The binder covered a mostly helical surface of a putative pre-16S rRNA nuclease from Bacillota, where methionines and other nonpolar side chains lay among charged ones, bordered by loops and a little strand. Nothing was measured experimentally: all structures and binding effects were computational predictions.

Target sequence: MRIMGLDVGSKTVGIAISDELGWTAQGLKTLKIDEEKNKFGFEEIGQIIKEYGISKVVIGLPKNMNGTIGPRGEASKQFAEEIESQFAVPTVLWDERLTTMAAERVLLEADVSRKKRKKVIDKMAAMMILQGYLDSKN

Starting antibody Fv: VH: QVQLVQSGAEVKKPGASVKVSCKGSGYKFTNHFMHWVRQAPGQRLEWIGEIFPLVSVTKYNQKFKGRVTLTVDISASTAYMELSSLRSEDTAVYYCARESKTGGLDIWGQGTLVTVSS VL: DVVMTQSPLSLPVTPGEPASISCRSSQSLDDPEIYSVLNWYLQKPGQSPQLLIYGISNRASGVPDRFSGSGSGTDFTLKISRVEAEDVGVYYCMQLNIYGLTFGQGTKVEIK

In silico complex, binder last:
Amino acid sequence: MRIMGLDVGSKTVGIAISDELGWTAQGLKTLKIDEEKNKFGFEEIGQIIKEYGISKVVIGLPKNMNGTIGPRGEASKQFAEEIESQFAVPTVLWDERLTTMAAERVLLEADVSRKKRKKVIDKMAAMMILQGYLDSKN
Amino acid sequence: QVQLVQSGAEVKKPGASVKVSCKGSGYKFTNHFMHWVRQAPGQRLEWIGEIFPLVSVTKYNQKFKGRVTLTVDISASTAYMELSSLRSEDTAVYYCARESKTGGLDIWGQGTLVTVSS
Amino acid sequence: DVVMTQSPLSLPVTPGEPASISCRSSQSLDDPEIYSVLNWYLQKPGQSPQLLIYGISNRASGVPDRFSGSGSGTDFTLKISRVEAEDVGVYYCMQLNIYGLTFGQGTKVEIK
Repeated sequence: MRIMGLDVGSKTVGIAISDELGWTAQGLKTLKIDEEKNKFGFEEIGQIIKEYGISKVVIGLPKNMNGTIGPRGEASKQFAEEIESQFAVPTVLWDERLTTMAAERVLLEADVSRKKRKKVIDKMAAMMILQGYLDSKN
Repeated sequence: QVQLVQSGAEVKKPGASVKVSCKGSGYKFTNHFMHWVRQAPGQRLEWIGEIFPLVSVTKYNQKFKGRVTLTVDISASTAYMELSSLRSEDTAVYYCARESKTGGLDIWGQGTLVTVSS
Repeated sequence: DVVMTQSPLSLPVTPGEPASISCRSSQSLDDPEIYSVLNWYLQKPGQSPQLLIYGISNRASGVPDRFSGSGSGTDFTLKISRVEAEDVGVYYCMQLNIYGLTFGQGTKVEIK
């Protein structure tokens, strides 16, 4: 059974999936979305859930450094609730305070445009979120 | 158990190089930054640098840039630190340390004493 | 480069009494564009360092609740509510950001 990882932003969703044994994460793609127009990418996420036989979805939970939940964290909670409602798949919220910094540290040496780097960072962040969850269970 | 096991003590002459190994076990080696930290006798901890094993991306403390090289062998789950042009001031215990997903260095190797003497 | 400055550098303590260690950074760690992590380590005599507190105030696994961390901006504090004999050693604060990490000088805690 495979596990999906999501890094949810207002304009993009980074997607990662695990192997069938749930040991390693791999970045899959980045979806463009528009939160203000209620375009969240659920249709494509649902297709991936069905195609890969996803049994659980791990969603990054951005927190302030003091551990409190801000607007982005509330948005991620709402995203998780919608995934559970639409696809009947359990979700887990995963603290991502350091995952984005870790991805940036890896990509700082990359000589790529800011726009292209952002796209790579989103996909890598989802992979790191999912891998952090998988490591916690193994 | 999550462990980091380092190679044994070394005695070197000034101008030589040393390569210290750090074998990780019990966790996904490729998915955590590995740090190298040294401690000269009676002195504070001093960061040498970091490597992300999956893609071998490194960053070094500027003090050591040009003399230190961090590498990994993923198939052996082993990190290496090579320090060249050794001086007596490089006499220290050298540690490897894993960065947890919470940003702390949560697992440390036992340390490797490197003694540089004429 | 972020410089971490600890005080005191030496702290003789009586078991059962509180202890407090200060750590000051040369730059604010609350920068919204540069994420920084503030951690504390204990190095007991003859041992490798061990993680004590991560993210300013979170105890690492197995760390007793007599240890607490607090602070913001440039000023951070580690407190031991009631010192025990096993708490002797050198305490280090550390910051980590996208440019690397730096340790404080260390605070040697010993029984007087």

HC and LC mark the binder's heavy and light chains, each numbered sequentially. Every step mutated the baseline, the best design up to that point. The starting Fv could not be placed reliably on the target, so its contacts were unknown.

## Step 1: HC 57

For HC Val57Tyr, the predicted outcome was a loss of affinity. A small branched side chain in CDR-H2 became a large phenol, but neither version had a dependable pose to explain the loss. Valine was kept.

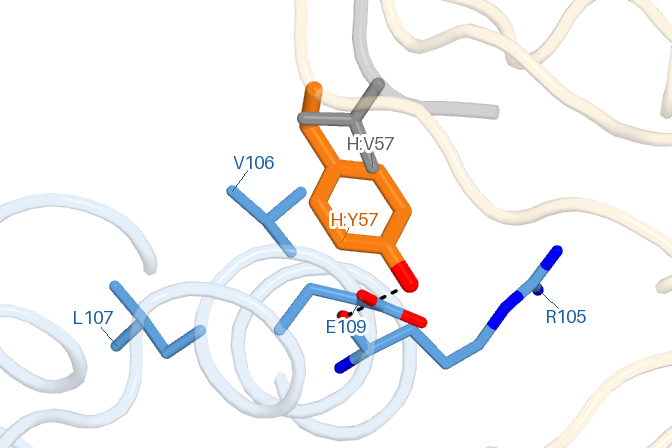
HC Val57Tyr, with the old side chain gray, the new one orange, and target Arg105, Val106 and Glu109 blue. Only one of the repeated predictions is pictured each time, with dashes for its possible hydrogen bonds; a bond that most other predictions lack is treated as absent in the text.

## Step 2: LC 35 and 100

Computed against the baseline, LC Tyr35Leu + Gly100Ser was negative for binding and was dropped. CDR-L1 lost an aromatic ring and CDR-L3 a flexible glycine, and their effects could not be separated.

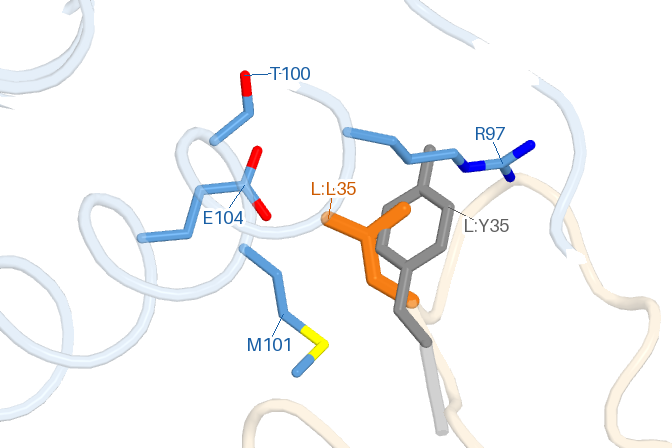
LC Tyr35Leu with target Arg97, Met101 and Glu104.

## Step 3: LC 36

Modelling LC Ser36Arg suggested poorer binding, so serine stayed. The mutation added length and positive charge to CDR-L1, though the uncertain placement left the cause open.

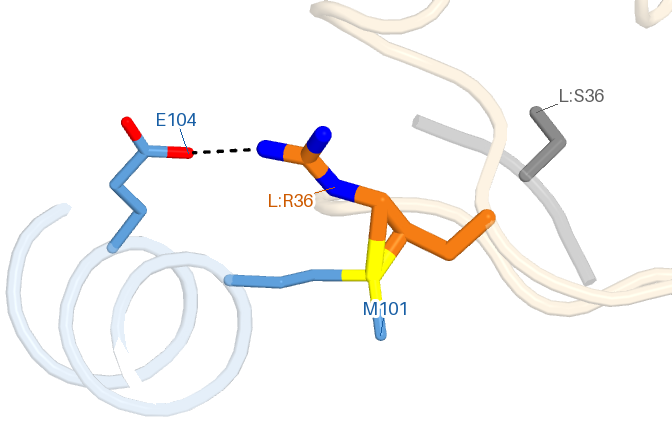
LC Ser36Arg overlaid near target Met101 and Glu104.

## Step 4: LC 35 and 98

With LC Tyr35Phe + Ile98Met, the Fv was predicted to bind about as before. Removing a hydroxyl in CDR-L1 and a branch in CDR-L3 were both conservative changes. The pose remained unresolved, and the baseline stood.

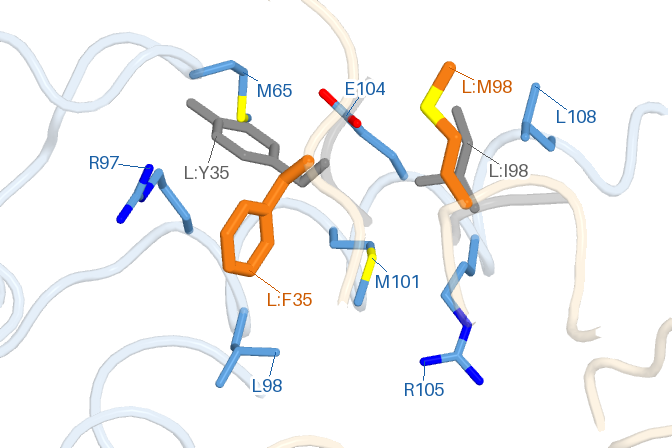
LC Tyr35Phe + Ile98Met overlaid near target Met65, Leu98, Met101 and Arg105.

## Step 5: LC 97

An Fv carrying LC Asn97Glu was expected to underperform the baseline. A neutral amide in CDR-L3 became a longer, negatively charged side chain with no identifiable partner. Asparagine was retained.

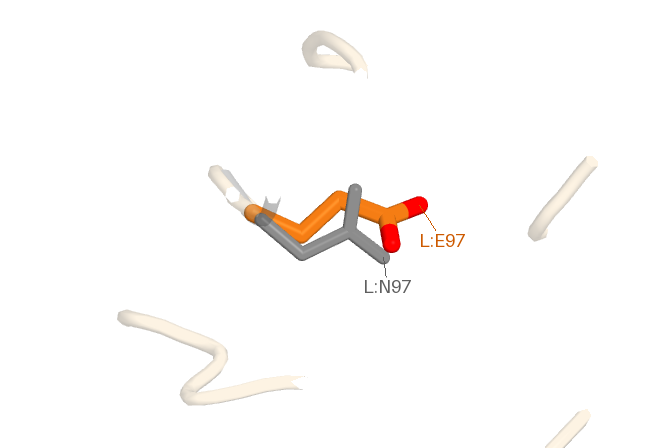
LC Asn97Glu in overlay, with no target residue close enough to draw.

## Step 6: HC 31 and 54

Judged against the baseline, HC Asn31Gln + Leu54Val had a looser predicted hold and was set aside. It lengthened an amide in CDR-H1 and shortened a hydrophobic side chain in CDR-H2; either could have been responsible.

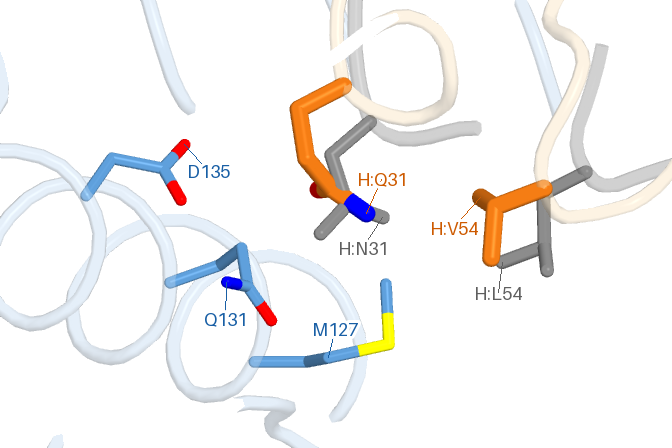
HC Asn31Gln + Leu54Val with target Met127, Gln131 and Asp135.

## Step 7: HC 33 and LC 36

For HC Phe33Tyr + LC Ser36Thr, the prediction was reduced affinity. CDR-H1 gained a hydroxyl and CDR-L1 a methyl group, with no trustworthy contacts to show which mattered. Neither was kept.

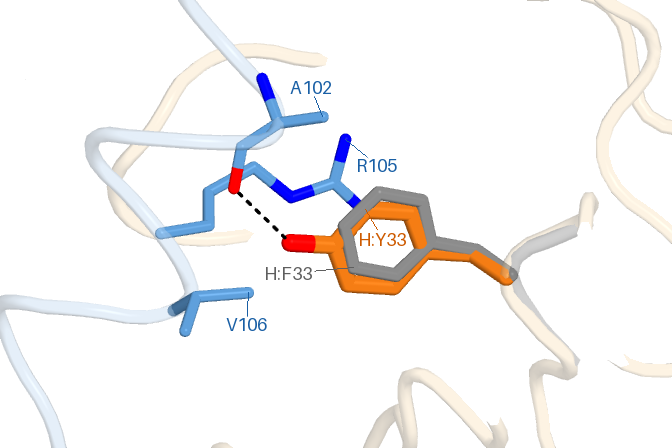
HC Phe33Tyr overlaid near target Ala102, Arg105 and Val106.

## Step 8: HC 31

The computed effect of HC Asn31Arg on binding was negative, and the baseline stood. Because this CDR-H1 mutation came alone, it suggested that a long, positive side chain suited the position less than a compact amide.

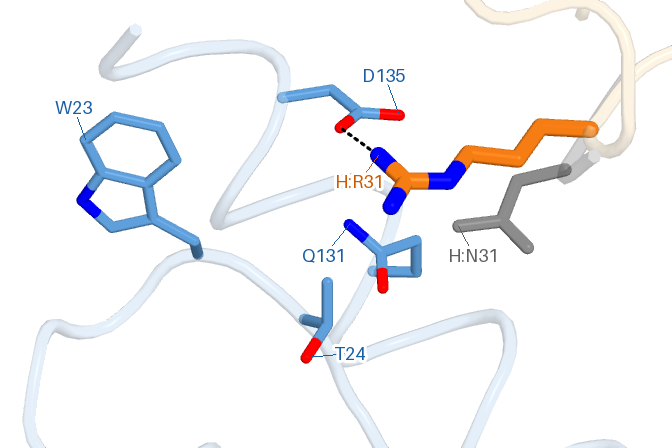
HC Asn31Arg with target Trp23, Thr24, Gln131 and Asp135.

## Step 9: HC 31 again

Modelling HC Asn31Asp pointed to poorer binding, so asparagine stayed. Aspartate has nearly the same shape but is negative and lacks the amide's hydrogen-bond donor. With both charges disfavored, a neutral side chain seemed preferable here.

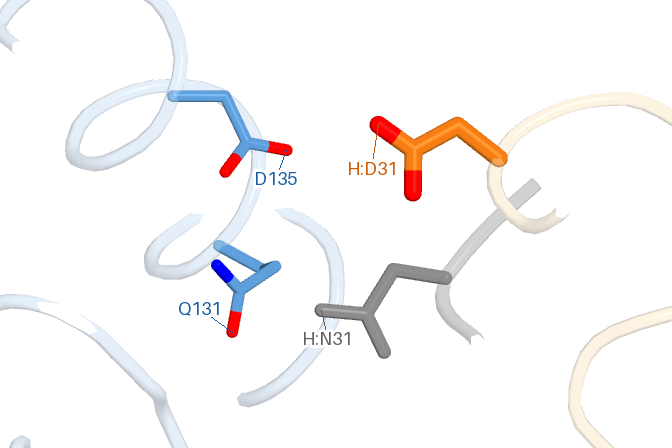
HC Asn31Asp with target Gln131 and Asp135.

## Step 10: HC 58

Once HC Thr58Tyr was introduced, the Fv was predicted to bind more loosely. No reliable pose showed why a bulky ring was unwelcome at this CDR-H2 position, and threonine remained.

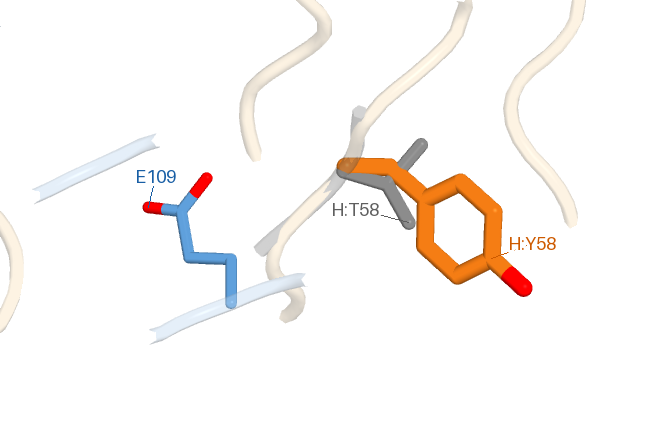
HC Thr58Tyr overlaid near target Glu109.

## Step 11: HC 31 and 101

With HC Asn31Ser + Lys101Asn included, the Fv was expected to track the baseline closely. The CDR-H1 residue stayed small and neutral while CDR-H3 lost a positive charge. Both changes may have been tolerated, or they may have cancelled; neither was carried forward.

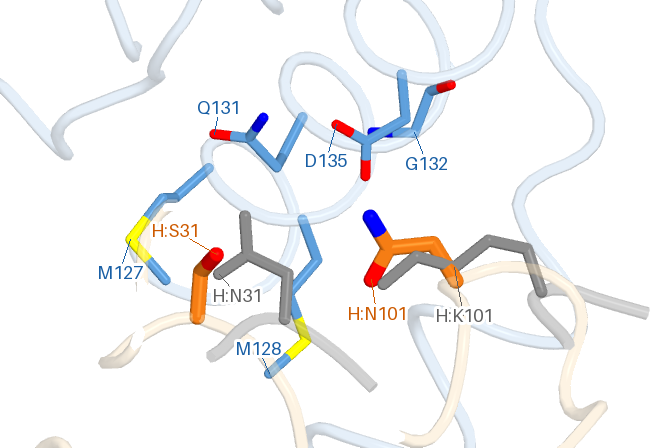
HC Asn31Ser + Lys101Asn with target Met127, Gln131 and Asp135.

## Step 12: HC 33 and LC 37

Relative to the baseline, the modelled hold of HC Phe33Trp + LC Val37Ile was looser. The pair enlarged hydrophobic side chains in CDR-H1 and CDR-L1, but without a settled pose, crowding was only a guess. It was discarded.

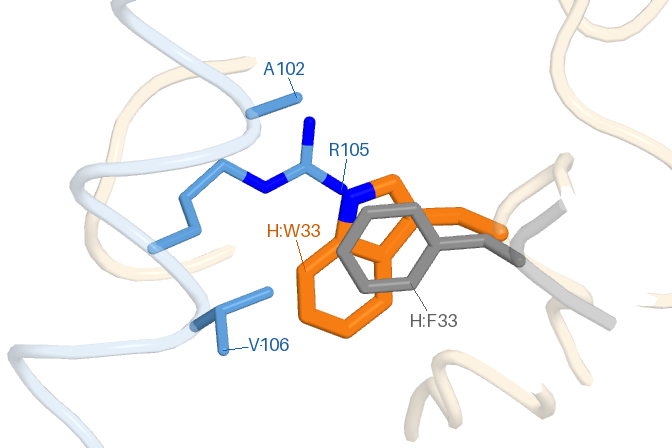
HC Phe33Trp with target Ala102, Arg105 and Val106.

## Step 13: HC 101 and 102

For HC Lys101Gly + Thr102Ser, the predicted outcome was a large gain of affinity, and this variant became the baseline. The Fv now had a credible pose. In CDR-H3, the backbone of HC Gly101 hydrogen-bonded to target Asp135, while HC Ser102 only grazed target Leu98 and Asp135.

Lysine might have seemed the natural partner for aspartate, yet smaller residues and glycine's backbone freedom plausibly let the loop settle against the target. Neither mutation was tested alone, so the credit belonged to the pair.

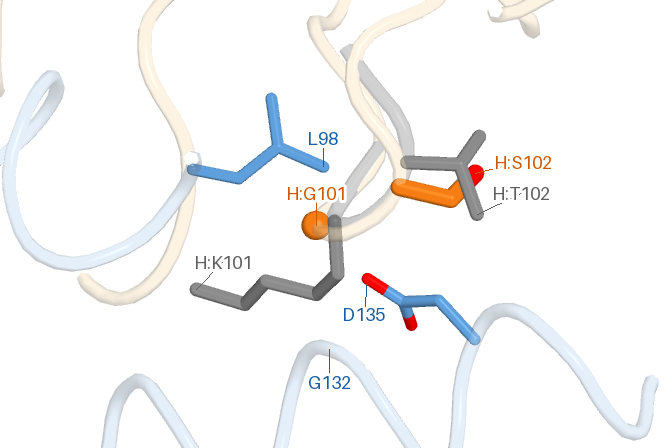
HC Lys101Gly + Thr102Ser overlaid near target Leu98, Gly132 and Asp135.

## Step 14: HC 28 and 30

Computed against the new baseline, HC Lys28Ala + Thr30Lys was positive for binding and was carried forward. In CDR-H1, HC Ala28 rested against target Thr24 as the lysine had, so that contact needed no long side chain. HC Lys30 brushed the same residue, whereas the threonine had made no lasting contact.

Elsewhere, target Asp135 lost its hydrogen bond to HC Gly101 and gained one to HC His32. LC Val37 came against target Leu98, while LC Tyr35 left target Arg97 and Leu98. The benefit may therefore have come from a reseating of the Fv, attributable to neither mutation individually.

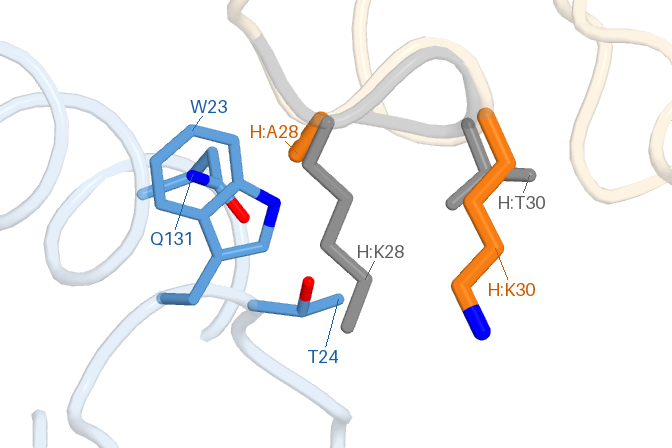
HC Lys28Ala + Thr30Lys overlaid near target Trp23, Thr24 and Gln131.

## Step 15: HC 105

Modelling HC Leu105Phe suggested better binding, and it joined the baseline. Neither residue at this CDR-H3 position touched the target steadily, but LC Tyr35 regained its packing against target Leu98. The effect was presumably indirect, perhaps through the larger ring supporting the binding loops from within the Fv.

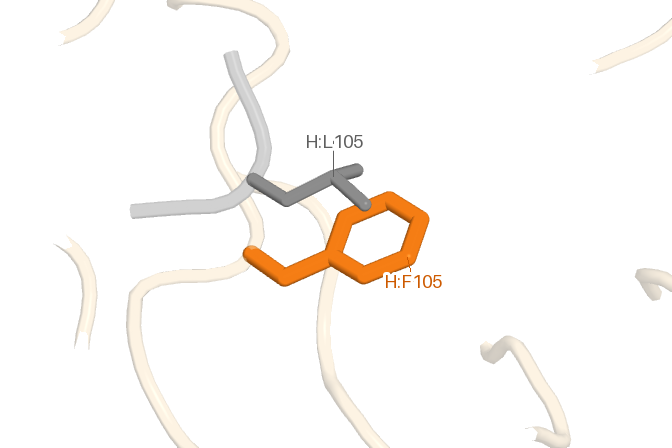
HC Leu105Phe, with no target residue close enough to draw.

## Step 16: HC 31 and 57

With HC Asn31Thr + Val57Phe, the Fv was predicted to bind far more loosely, and the pair was rejected. In the baseline, HC Asn31 hydrogen-bonded to target Gln131 and the backbone of target Ala25, and lay against target Met127 and Gln131. HC Val57 fitted against target Val106, Glu109 and Ala110.

The variant could no longer be placed reliably. Threonine may have failed to reproduce the amide's hydrogen bonds, or phenylalanine may have been too bulky, in keeping with the tyrosine of step 1.

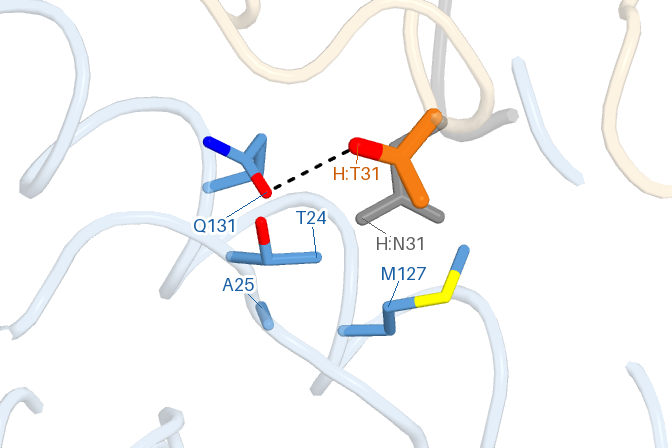
HC Asn31Thr with target Thr24, Ala25, Met127 and Gln131.

## Step 17: LC 35

An Fv carrying LC Tyr35Leu was expected to bind much like the baseline, which was retained. Tyrosine had packed against target Met65, Leu98 and Met101; leucine kept only the methionine contacts, so nonpolar bulk apparently sufficed in this part of CDR-L1. This cast suspicion on LC Gly100Ser in step 2, although the baseline had since changed.

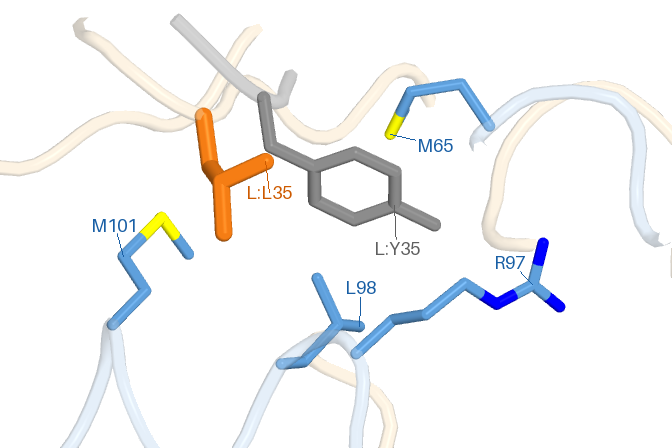
LC Tyr35Leu with target Met65, Arg97, Leu98 and Met101.

## The resulting design

The best design was that of step 15, carrying HC Lys28Ala + Thr30Lys + Lys101Gly + Thr102Ser + Leu105Phe. It was predicted to bind far better than the starting Fv, through an interface modelled with moderate confidence.

Final sequence: VH: QVQLVQSGAEVKKPGASVKVSCKGSGYAFKNHFMHWVRQAPGQRLEWIGEIFPLVSVTKYNQKFKGRVTLTVDISASTAYMELSSLRSEDTAVYYCARESGSGGFDIWGQGTLVTVSS VL: DVVMTQSPLSLPVTPGEPASISCRSSQSLDDPEIYSVLNWYLQKPGQSPQLLIYGISNRASGVPDRFSGSGSGTDFTLKISRVEAEDVGVYYCMQLNIYGLTFGQGTKVEIK

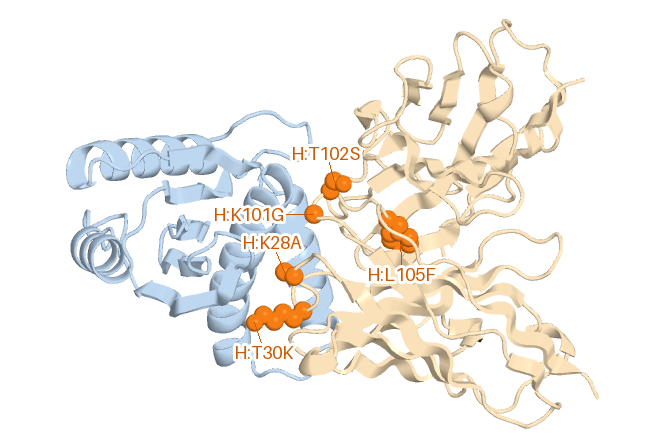
The whole final complex, with the target pale blue, the binder pale orange and side chains differing from the start as orange spheres.

The predictions favored a binder that met this surface's charges and covered the nonpolar patches between them. HC Glu50 and Glu99 formed salt bridges with target Arg105, as HC Lys59 did with target Glu109. Aromatic HC Phe33 and Phe52 packed around target Val106, while LC Tyr35, Val37, Leu96 and Ile98 together covered target Met65, Leu98, Met101 and Arg105. HC Asn31 and His32 supplied hydrogen bonds. Several of these roles, including the salt bridges, were never tested by mutation.

The favored side chains were a compact neutral amide at HC 31, a small hydrophobe at HC 57, small residues together at HC 101 and 102, alanine at HC 28 paired with lysine at HC 30, and phenylalanine at HC 105. LC 35 accepted tyrosine or leucine. The predictions argued against charge at HC 31, aromatic bulk at HC 57 or 58, arginine at LC 36 and glutamate at LC 97, and, from paired mutations only, against enlarging HC Phe33.